# Shaping a helical minibinder against an IS110 family transposase

The binder covers a mostly helical surface of an IS110 family transposase, where hydrophobic side chains lie among many arginines and lysines. It is a 94-residue minibinder that lays two helices against this surface. All structures and outcomes described here come from computation, and none has been measured.

Target sequence: MQGPKTDITIGVDAHLDTHVAVALDSEGRLLSTTSIPTTGDGYSQFVSWAAQLGDITQVGIEGTATFGAGLARHLAGLGVHVIDVDQPDRRLRRTRGKTDAIDAEIAARAVLNGSQRTIAKSANGDVESLRTLRIARRSALKARTQAANQIRSLLVTAPEELRSGLRSLSLDRLITSASAWRHVAPQTTTAATKLALRALARRYQALTAEITDLDRDIRVLTARVAPELLALRGVGPDTAAALLIAAGDNPERLRSESSFAHLCGVAPLPVSSGKKRRHRLNRGGNRDANRALYTIVLGRMRLDERTRAYVARRTAEGLSKRDIMRCLKRYVVRDVFRVLRGASSPLA

Starting binder sequence: SDDLEEELEELKEEIEDIEDDIEGLKKLIEMAKDFLKENKDNKELSEAVRELMKYLIEDIKEEIDRNEDLLDEVKKIYKKTKKKFIKYLKDDFN

The two are predicted to dock like this:
């Protein structure tokens, strides 16, 4: 999925006729400087130049509303994260002078340094809001599952005159039918069983409506808090919420990609044996994040031809299914980690 | 003592968390089975992808089994701790 071996951050100083770009690696080493014309061909040259250097994590552009707007639109159309840089490091300008290359480097370093951790500040209040809504949702889901199990149990023991008309129905059809039955006096076992099925079916429907309402509220909140996380392939509002809660509860685990991978239950090695695999569980933490990773991989398999092509290619190369799955999960973890470290935060 | 009572509550919470995780994993299996059902006749879906999805279902089943083993282990600890707490209350009375 990522292809090249180096993650890069790029800063751009935009002008009417030219753009100057500087690429840094993740450790801040200057990799390359280039100049491109302010044209569509120039924007394609920028993309080609960056691809030779590595995987673009983010691009900082000084002047996205003016001369940089064309490049910003081009990059956004390719799914590249663009940050508007409007407060350059004045210390570097004083000591090194003012050139287009210095301004581009300043923009790159402002983005790389992550001088604002916007997700961290708003995420504490928003994390608690997400947690609160998800507690109610989880309770409703459990109660709905219980109602479904009770309906199935009652059908197993129901009188044959009732069972014969119901045994072929799907759960959904059974719930729709039983919820609409008229109330009758419970003078027989059959009548009492119908009343119980009716009540459970109506409870199932009420809980479904409650879950739908909570899902709508969670979706609104996650779209406001983490649009960049939602922009990742296969990440939906519920999985974004799970990852935001896990990260907010474990800020020390965002110190490195490896620490975050362990939080999410995906580590390259060492391999743990049975008893060593047991670990202390965090409330709202790693179990939800682990399931979110599985969900994202499944979503990518369904929606993303590049993921399916990767699977086919690596299978033909002889990689085991376990290794392919590990790679897919690690790519998801890497994508999520970069966003959560603040690399994707828009400039205020 | 208050330490034993606190430990019982923590163990009860851990049991509930493991049970929730097992339920979530079962839902993931349903999602993977739905993917295979939806693509039963899809000629553009490679066999490699189908086999990976089948592998994923089995991998998740193994994770459920490991969590059920963990759940049993924690329930045993809960029982032992509860017996200690009850014994402590009886001895403290005397």
């Amino acid at each position: 999925m990522q292809g090249p071996k180096t993650d890069i951050t790029i800063g751009v100083d935009a002008h009417l006729d030219t753009h100057v770009a500087v690429a840094l690696d993740s450790e801040g080493r200057l990799l390359s400087t280039t100049s491109i014309p302010t044209t569509g061909d120039g924007y394609s040259q920028f993309v080609s130049w960056a691809a030779q250097l590595g995987d673009i994590t983010q691009v900082g552009i000084e002047g996205t509303a003016t001369f940089g707007a064309g490049l910003a639109r081009h990059l956004a159309g390719l799914g590249v994260h663009v940050i508007d840089v409007d407060q350059p490091d004045r210390r570097l300008r004083r000591t090194r002078g003012k050139t287009d290359a210095i301004d581009a480097e300043i923009a790159a370093r402002a983005v790389l340094n992550g001088s604002q951790r916007t997700i961290a500040k708003s995420a504490n209040g928003d994390v608690e809001s997400l947690r609160t809504l998800r507690i109610a949702r989880r309770s409703a889901l459990k109660a709905r599952t219980q109602a479904a199990n009770q309906i199935r149990s009652l059908l197993v023991t129901a009188p044959e005159e009732l069972r014969s008309g119901l045994r072929s129905l799907s759960l959904d059809r059974l719930i729709t039918s039983a919820s609409a039955w008229r109330h009758v006096a419970p003078q027989t076992t059959t009548a009492a069983t119908k009343l119980a099925l009716r009540a459970l079916a109506r409870r199932y429907q009420a809980l479904t409506a409650e879950i739908t309402d909570l899902d709508r509220d969670i979706r609104v909140l996650t779209a406001r808090v983490a649009p960049e996380l939602l922009a990742l392939r296969g990440v939906g509002p519920d999985t974004a919420a799970a990852l935001l809660i896990a990260a907010g509860d474990n800020p020390e685990r965002l110190r490195s990609e490896s620490s975050f991978a362990h939080l999410c239950g995906v580590a390259p090695l060492p391999v743990s044996s049975g008893k060593k695999r047991r670990h202390r569980l965090n409330r709202g933490g790693n179990r939800d994040a682990n399931r979110a990773l599985y969900t994202i991989v499944l979503g990518r398999m369904r929606l993303d031809e590049r993921t399916r092509a990767y699977v086919a290619r690596r299978t033909a190369e002889g990689l085991s299914k376990r290794d392919i799955m590990r790679c897919l999960k690690r790519y998801v973890v890497r994508d999520v980690f970069r966003v959560l470290r603040g690399a994707s935060s828009p400039l205020a | 003592s208050d330490d034993l009572e606190e430990e019982l509550e923590e163990l009860k919470e851990e049991i509930e968390d493991i049970e929730d995780d097992i339920e979530g994993l079962k839902k993931l299996i349903e999602m993977a089975k739905d993917f295979l059902k939806e693509n039963k006749d899809n000629k553009e879906l490679s066999e490699a992808v189908r086999e990976l999805m089948k592998y994923l279902i089995e991998d998740i089943k193994e994770e459920i089994d490991r969590n059920e083993d963990l759940l049993d282990e924690v329930k045993k600890i809960y029982k032992k701790t509860k017996k200690k707490f009850i014994k402590y209350l009886k001895d403290d009375f005397n």

Each trial makes one change to the template, meaning the best design so far, and is compared with it.

## The second helix and the flank of the first

Trial 1 makes the change D59→N in the binder's second helix, and the design ranks about level with the template. D59 forms a hydrogen bond with the target's Y294. Asparagine is similar in size but uncharged, and it finds no lasting partner as the binder shifts position. The aspartate's bond therefore seems to contribute little overall.

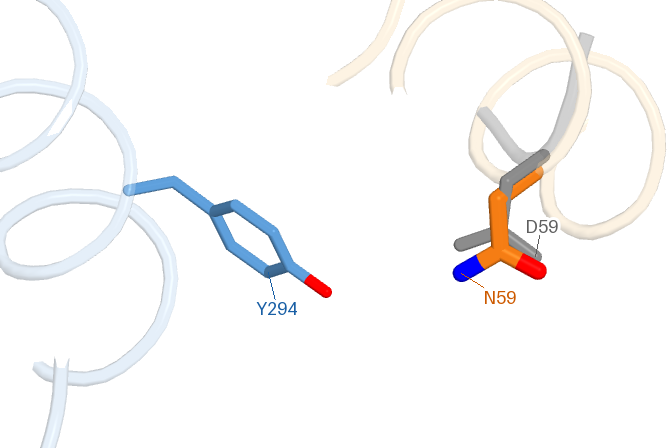
D59→N beside the target's Y294, with the old binder laid onto the new pose, the old side chain in gray, the new one in orange and target residues in blue. Only one of the repeated predictions is pictured each time, with dashes for its possible hydrogen bonds; only those that persist from model to model count as bonds in the text.

In trial 2, Y55→K, also in the second helix, is predicted to be tolerated. The tyrosine rests against the target's K321 and R322, whereas the lysine keeps only K321. Its long carbon chain may replace part of the ring's surface, but with no gain, Y55 stays.

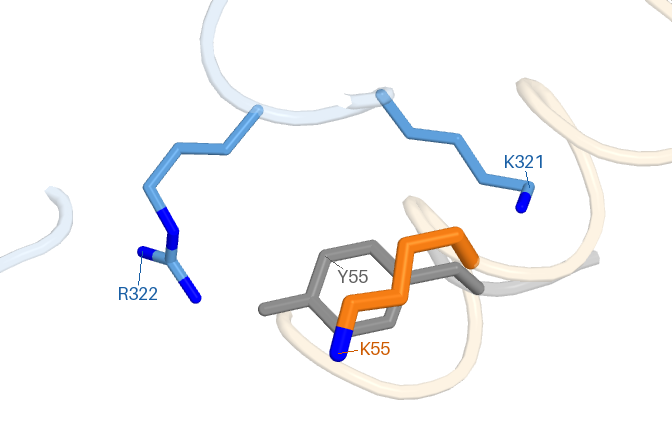
Y55→K with the target's K321 and R322, the old binder superimposed on the new pose.

Trial 3 tries I18→W in the first helix and leaves the modelled interaction essentially unchanged. I18 has no consistent contact with the target, and even tryptophan only grazes the target's R287. A large side chain probably offers little where it has so little to lie against, and I18 remains.

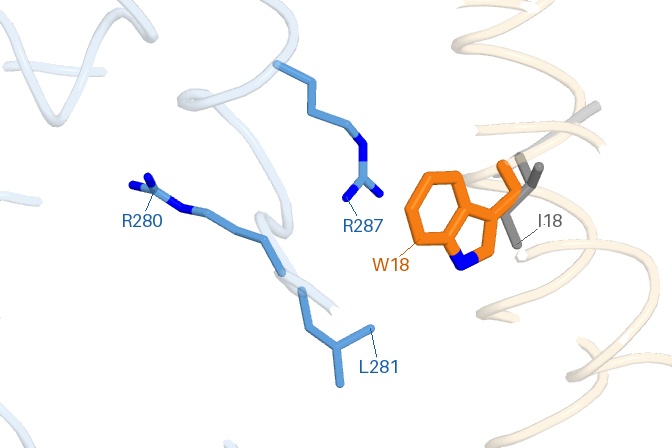
I18→W near the target's R280, L281 and R287, with the old binder overlaid on the new pose.

With D59→E in trial 4, the modelled interaction gets stronger. Glutamate keeps the negative charge and reaches one carbon farther, trading the hydrogen bond to Y294 for a salt bridge with the target's K329. The binder also settles differently: its E51, L52 and Y55 gain contact with the target's K321, I324 and M325, respectively. Meanwhile, binder F35 loses contact with M301, and binder E38 loses its salt bridge to R302.

Since neither aspartate nor asparagine pairs with K329, charge and reach together are a likely explanation, although the new pose may share the credit. E59 is carried forward in the template.

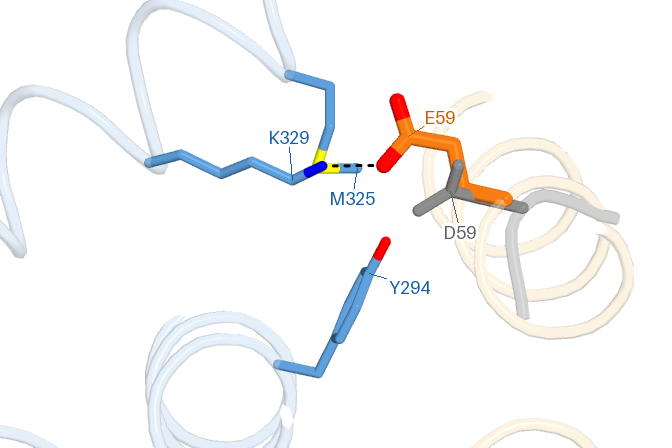
D59→E among the target's Y294, M325 and K329, with the old binder laid onto the new pose.

## Contacts with the target's T315 and K142

Trial 5 introduces A48→L near the start of the second helix, with no appreciable effect on the ranking. Both alanine and leucine lie against the target's T315. There appears to be room for the larger group, but it finds no new partner, and the template keeps A48.

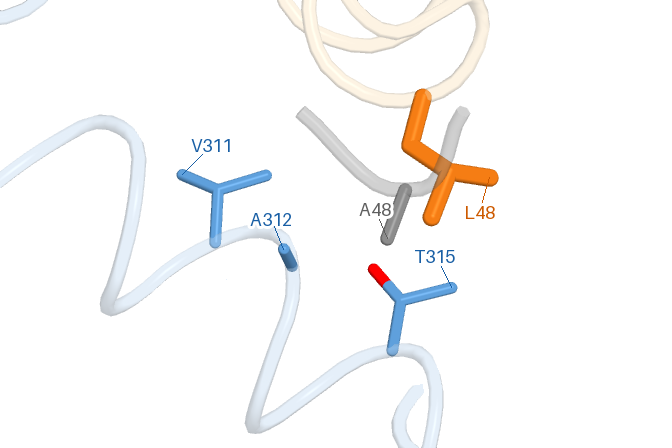
A48→L alongside the target's V311, A312 and T315.

The change in trial 6, D20→G in the first helix, is predicted to be neutral. D20 touches the target's K142 and forms a salt bridge with it, and glycine gives up both interactions. Elsewhere, binder L45 meets the target's R308, while binder E51 parts from K321. Exposed salt bridges often add little because water competes for both charges, which may be the case here. D20 is retained.

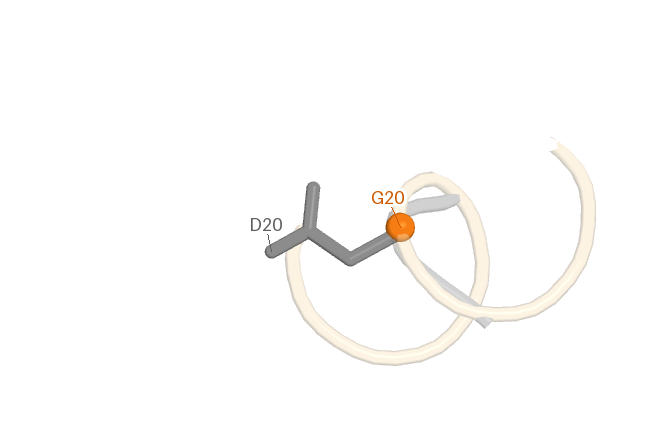
D20→G, with the old binder superimposed on the new pose and no target residue near enough to be drawn.

## The hydrophobic middle of the interface

Trial 7 makes L52→Y in the second helix, and the design ranks much as before. L52 nestles among the target's M301, V311, K321, I324 and M325. Tyrosine stays against V311, K321 and I324 and hydrogen-bonds to the backbone of K321 and M325, but loses M301. The binder moves, and its E51, Y55 and L56 lose their respective contacts with K321, M325 and Y294. The new bonds may simply offset the lost packing, so the tyrosine is not adopted.

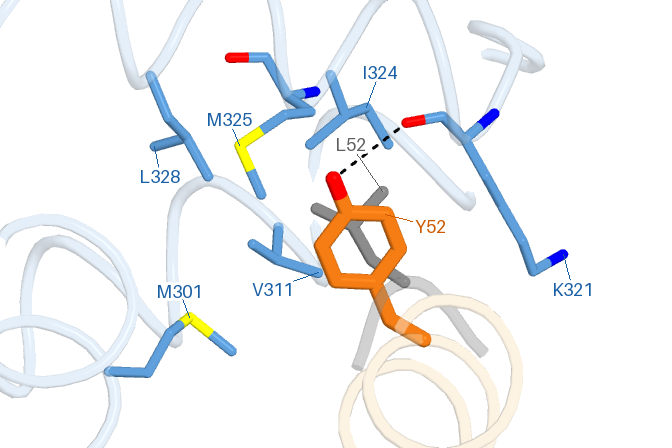
L52→Y surrounded by the target's M301, V311, K321, I324, M325 and L328.

In trial 8, L28→F in the first helix is expected to hurt considerably. The leucine lies against the target's R291 and T295, while the phenylalanine contacts Y294 and L298 instead. The pose shifts, and binder L56 loses its hold on L298. Both side chains are hydrophobic, so shape is the likelier problem: the rigid ring may intrude on space that the second helix needs. The template keeps L28.

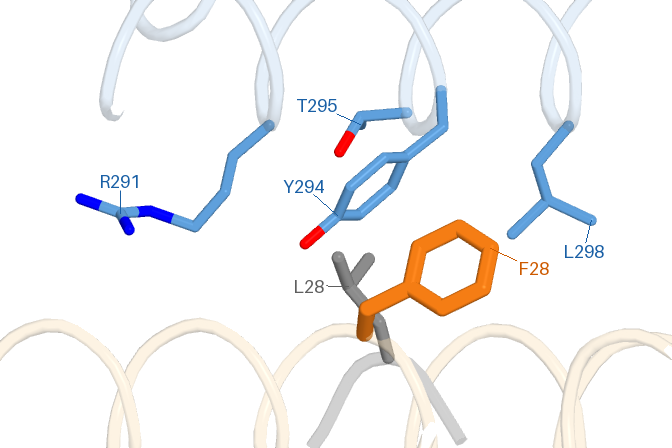
L28→F with the target's R291, Y294, T295 and L298.

Trial 9 places M31→F about one helical turn farther along, where it is predicted to be tolerated. Phenylalanine preserves the methionine's contact with the target's L298 and extends to R302. Binder A32 gains L298 and binder L56 gains M301, while E51 loses K321. This position seems to have room for a ring, but the added contacts bring no net benefit, and M31 stays.

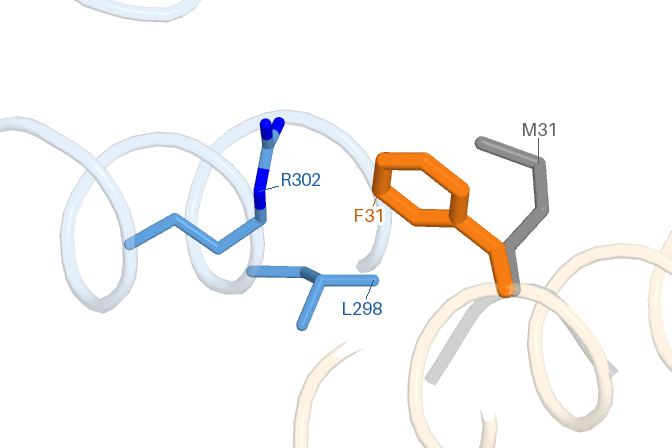
M31→F next to the target's L298 and R302.

Trial 10 makes L52→Q, and the design ranks higher than the template. Glutamine retains the leucine's contacts with the target's M301, V311, K321, I324 and M325, and adds a hydrogen bond to the backbone of K321. A polar group can suit a largely hydrophobic site if it finds a partner there. Tyrosine also bonded to this backbone without any gain, so the advantage plausibly comes from making the bond while preserving the surrounding fit. Q52 joins E59 in the template.

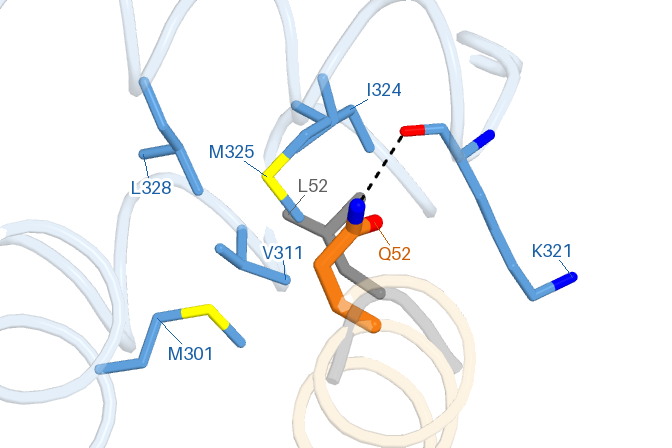
L52→Q within the site formed by the target's M301, V311, K321, I324, M325 and L328.

## Beside the target's arginines

Trial 11 shortens an acidic side chain in the first helix with E10→D, and the modelled interaction holds steady. E10 forms a salt bridge with the target's R90, which aspartate apparently cannot reach. This outlying pair seems dispensable, but removing it gains nothing, so E10 remains.

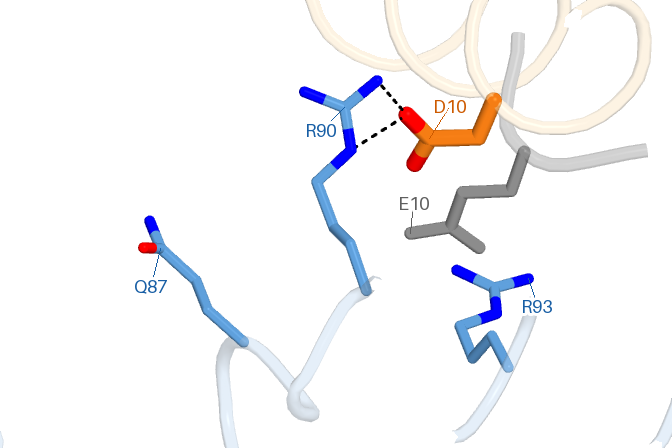
E10→D near the target's Q87, R90 and R93.

For trial 12, N67→E in the second helix is expected neither to help nor to hurt. The asparagine only brushes the target's R287, whereas glutamate forms a salt bridge with it. As the binder shifts, however, its D21 loses a salt bridge to that same arginine. One pairing appears to replace another, and the change is not kept.

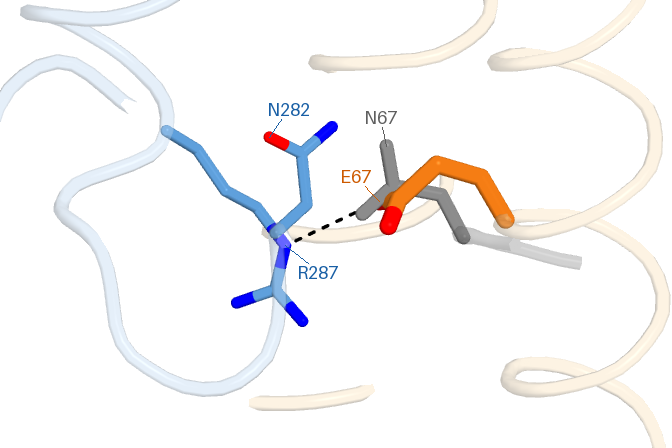
N67→E beside the target's N282 and R287.

Trial 13 tests M31→I in the first helix, and the ranking stays about the same. Like phenylalanine, isoleucine keeps the target's L298 and adds R302. Farther away, binder D20 comes to rest against K142 but loses a salt bridge with R138. Flexible, aromatic and branched hydrophobic side chains all seem to serve similarly at position 31, and the template keeps methionine.

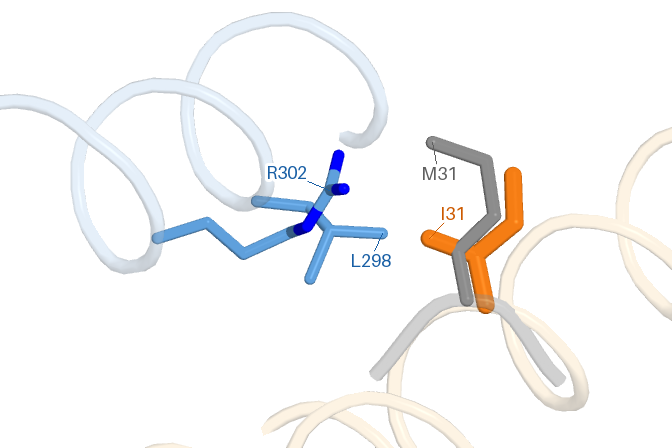
M31→I against the target's L298 and R302.

## The interface as a whole

The best design carries D59→E and L52→Q. It ranks far higher than the starting binder, and its interface is predicted with confidence.

Final binder sequence: SDDLEEELEELKEEIEDIEDDIEGLKKLIEMAKDFLKENKDNKELSEAVREQMKYLIEEIKEEIDRNEDLLDEVKKIYKKTKKKFIKYLKDDFN

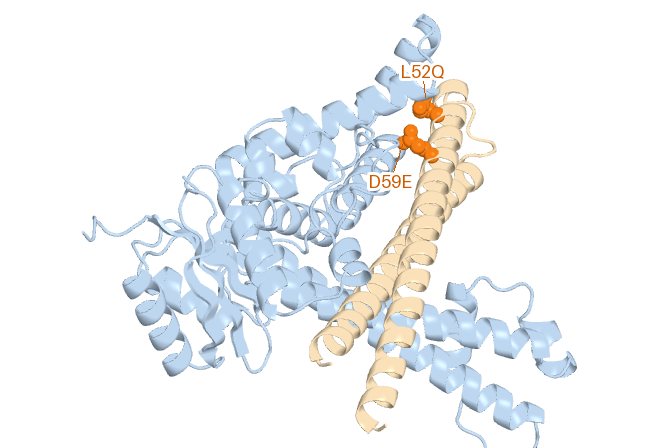
The whole final complex, with the target in pale blue, the binder in pale orange and the side chains that differ from the start as orange spheres.

The predictions favor a hydrophobic center, with binder L28, M31, M53, L56 and I60 covering the target's Y294, T295, L298 and M301. Of these, only positions 28 and 31 were varied: leucine is preferred to phenylalanine at 28, while 31 accepts several shapes. At binder position 52, the models favor glutamine, which fits its site and bonds to the target's K321 backbone. At 59, they favor glutamate, which reaches K329 and, in the final model, also bonds to Y294.

Acidic residues complement the target's basic rim, though the individual salt bridges at binder positions 10, 20 and 67 make little predicted difference, as does extra bulk at 18 or 48. Above all, the predictions argue against phenylalanine at 28, and against counting a new contact as a gain when it displaces an existing one.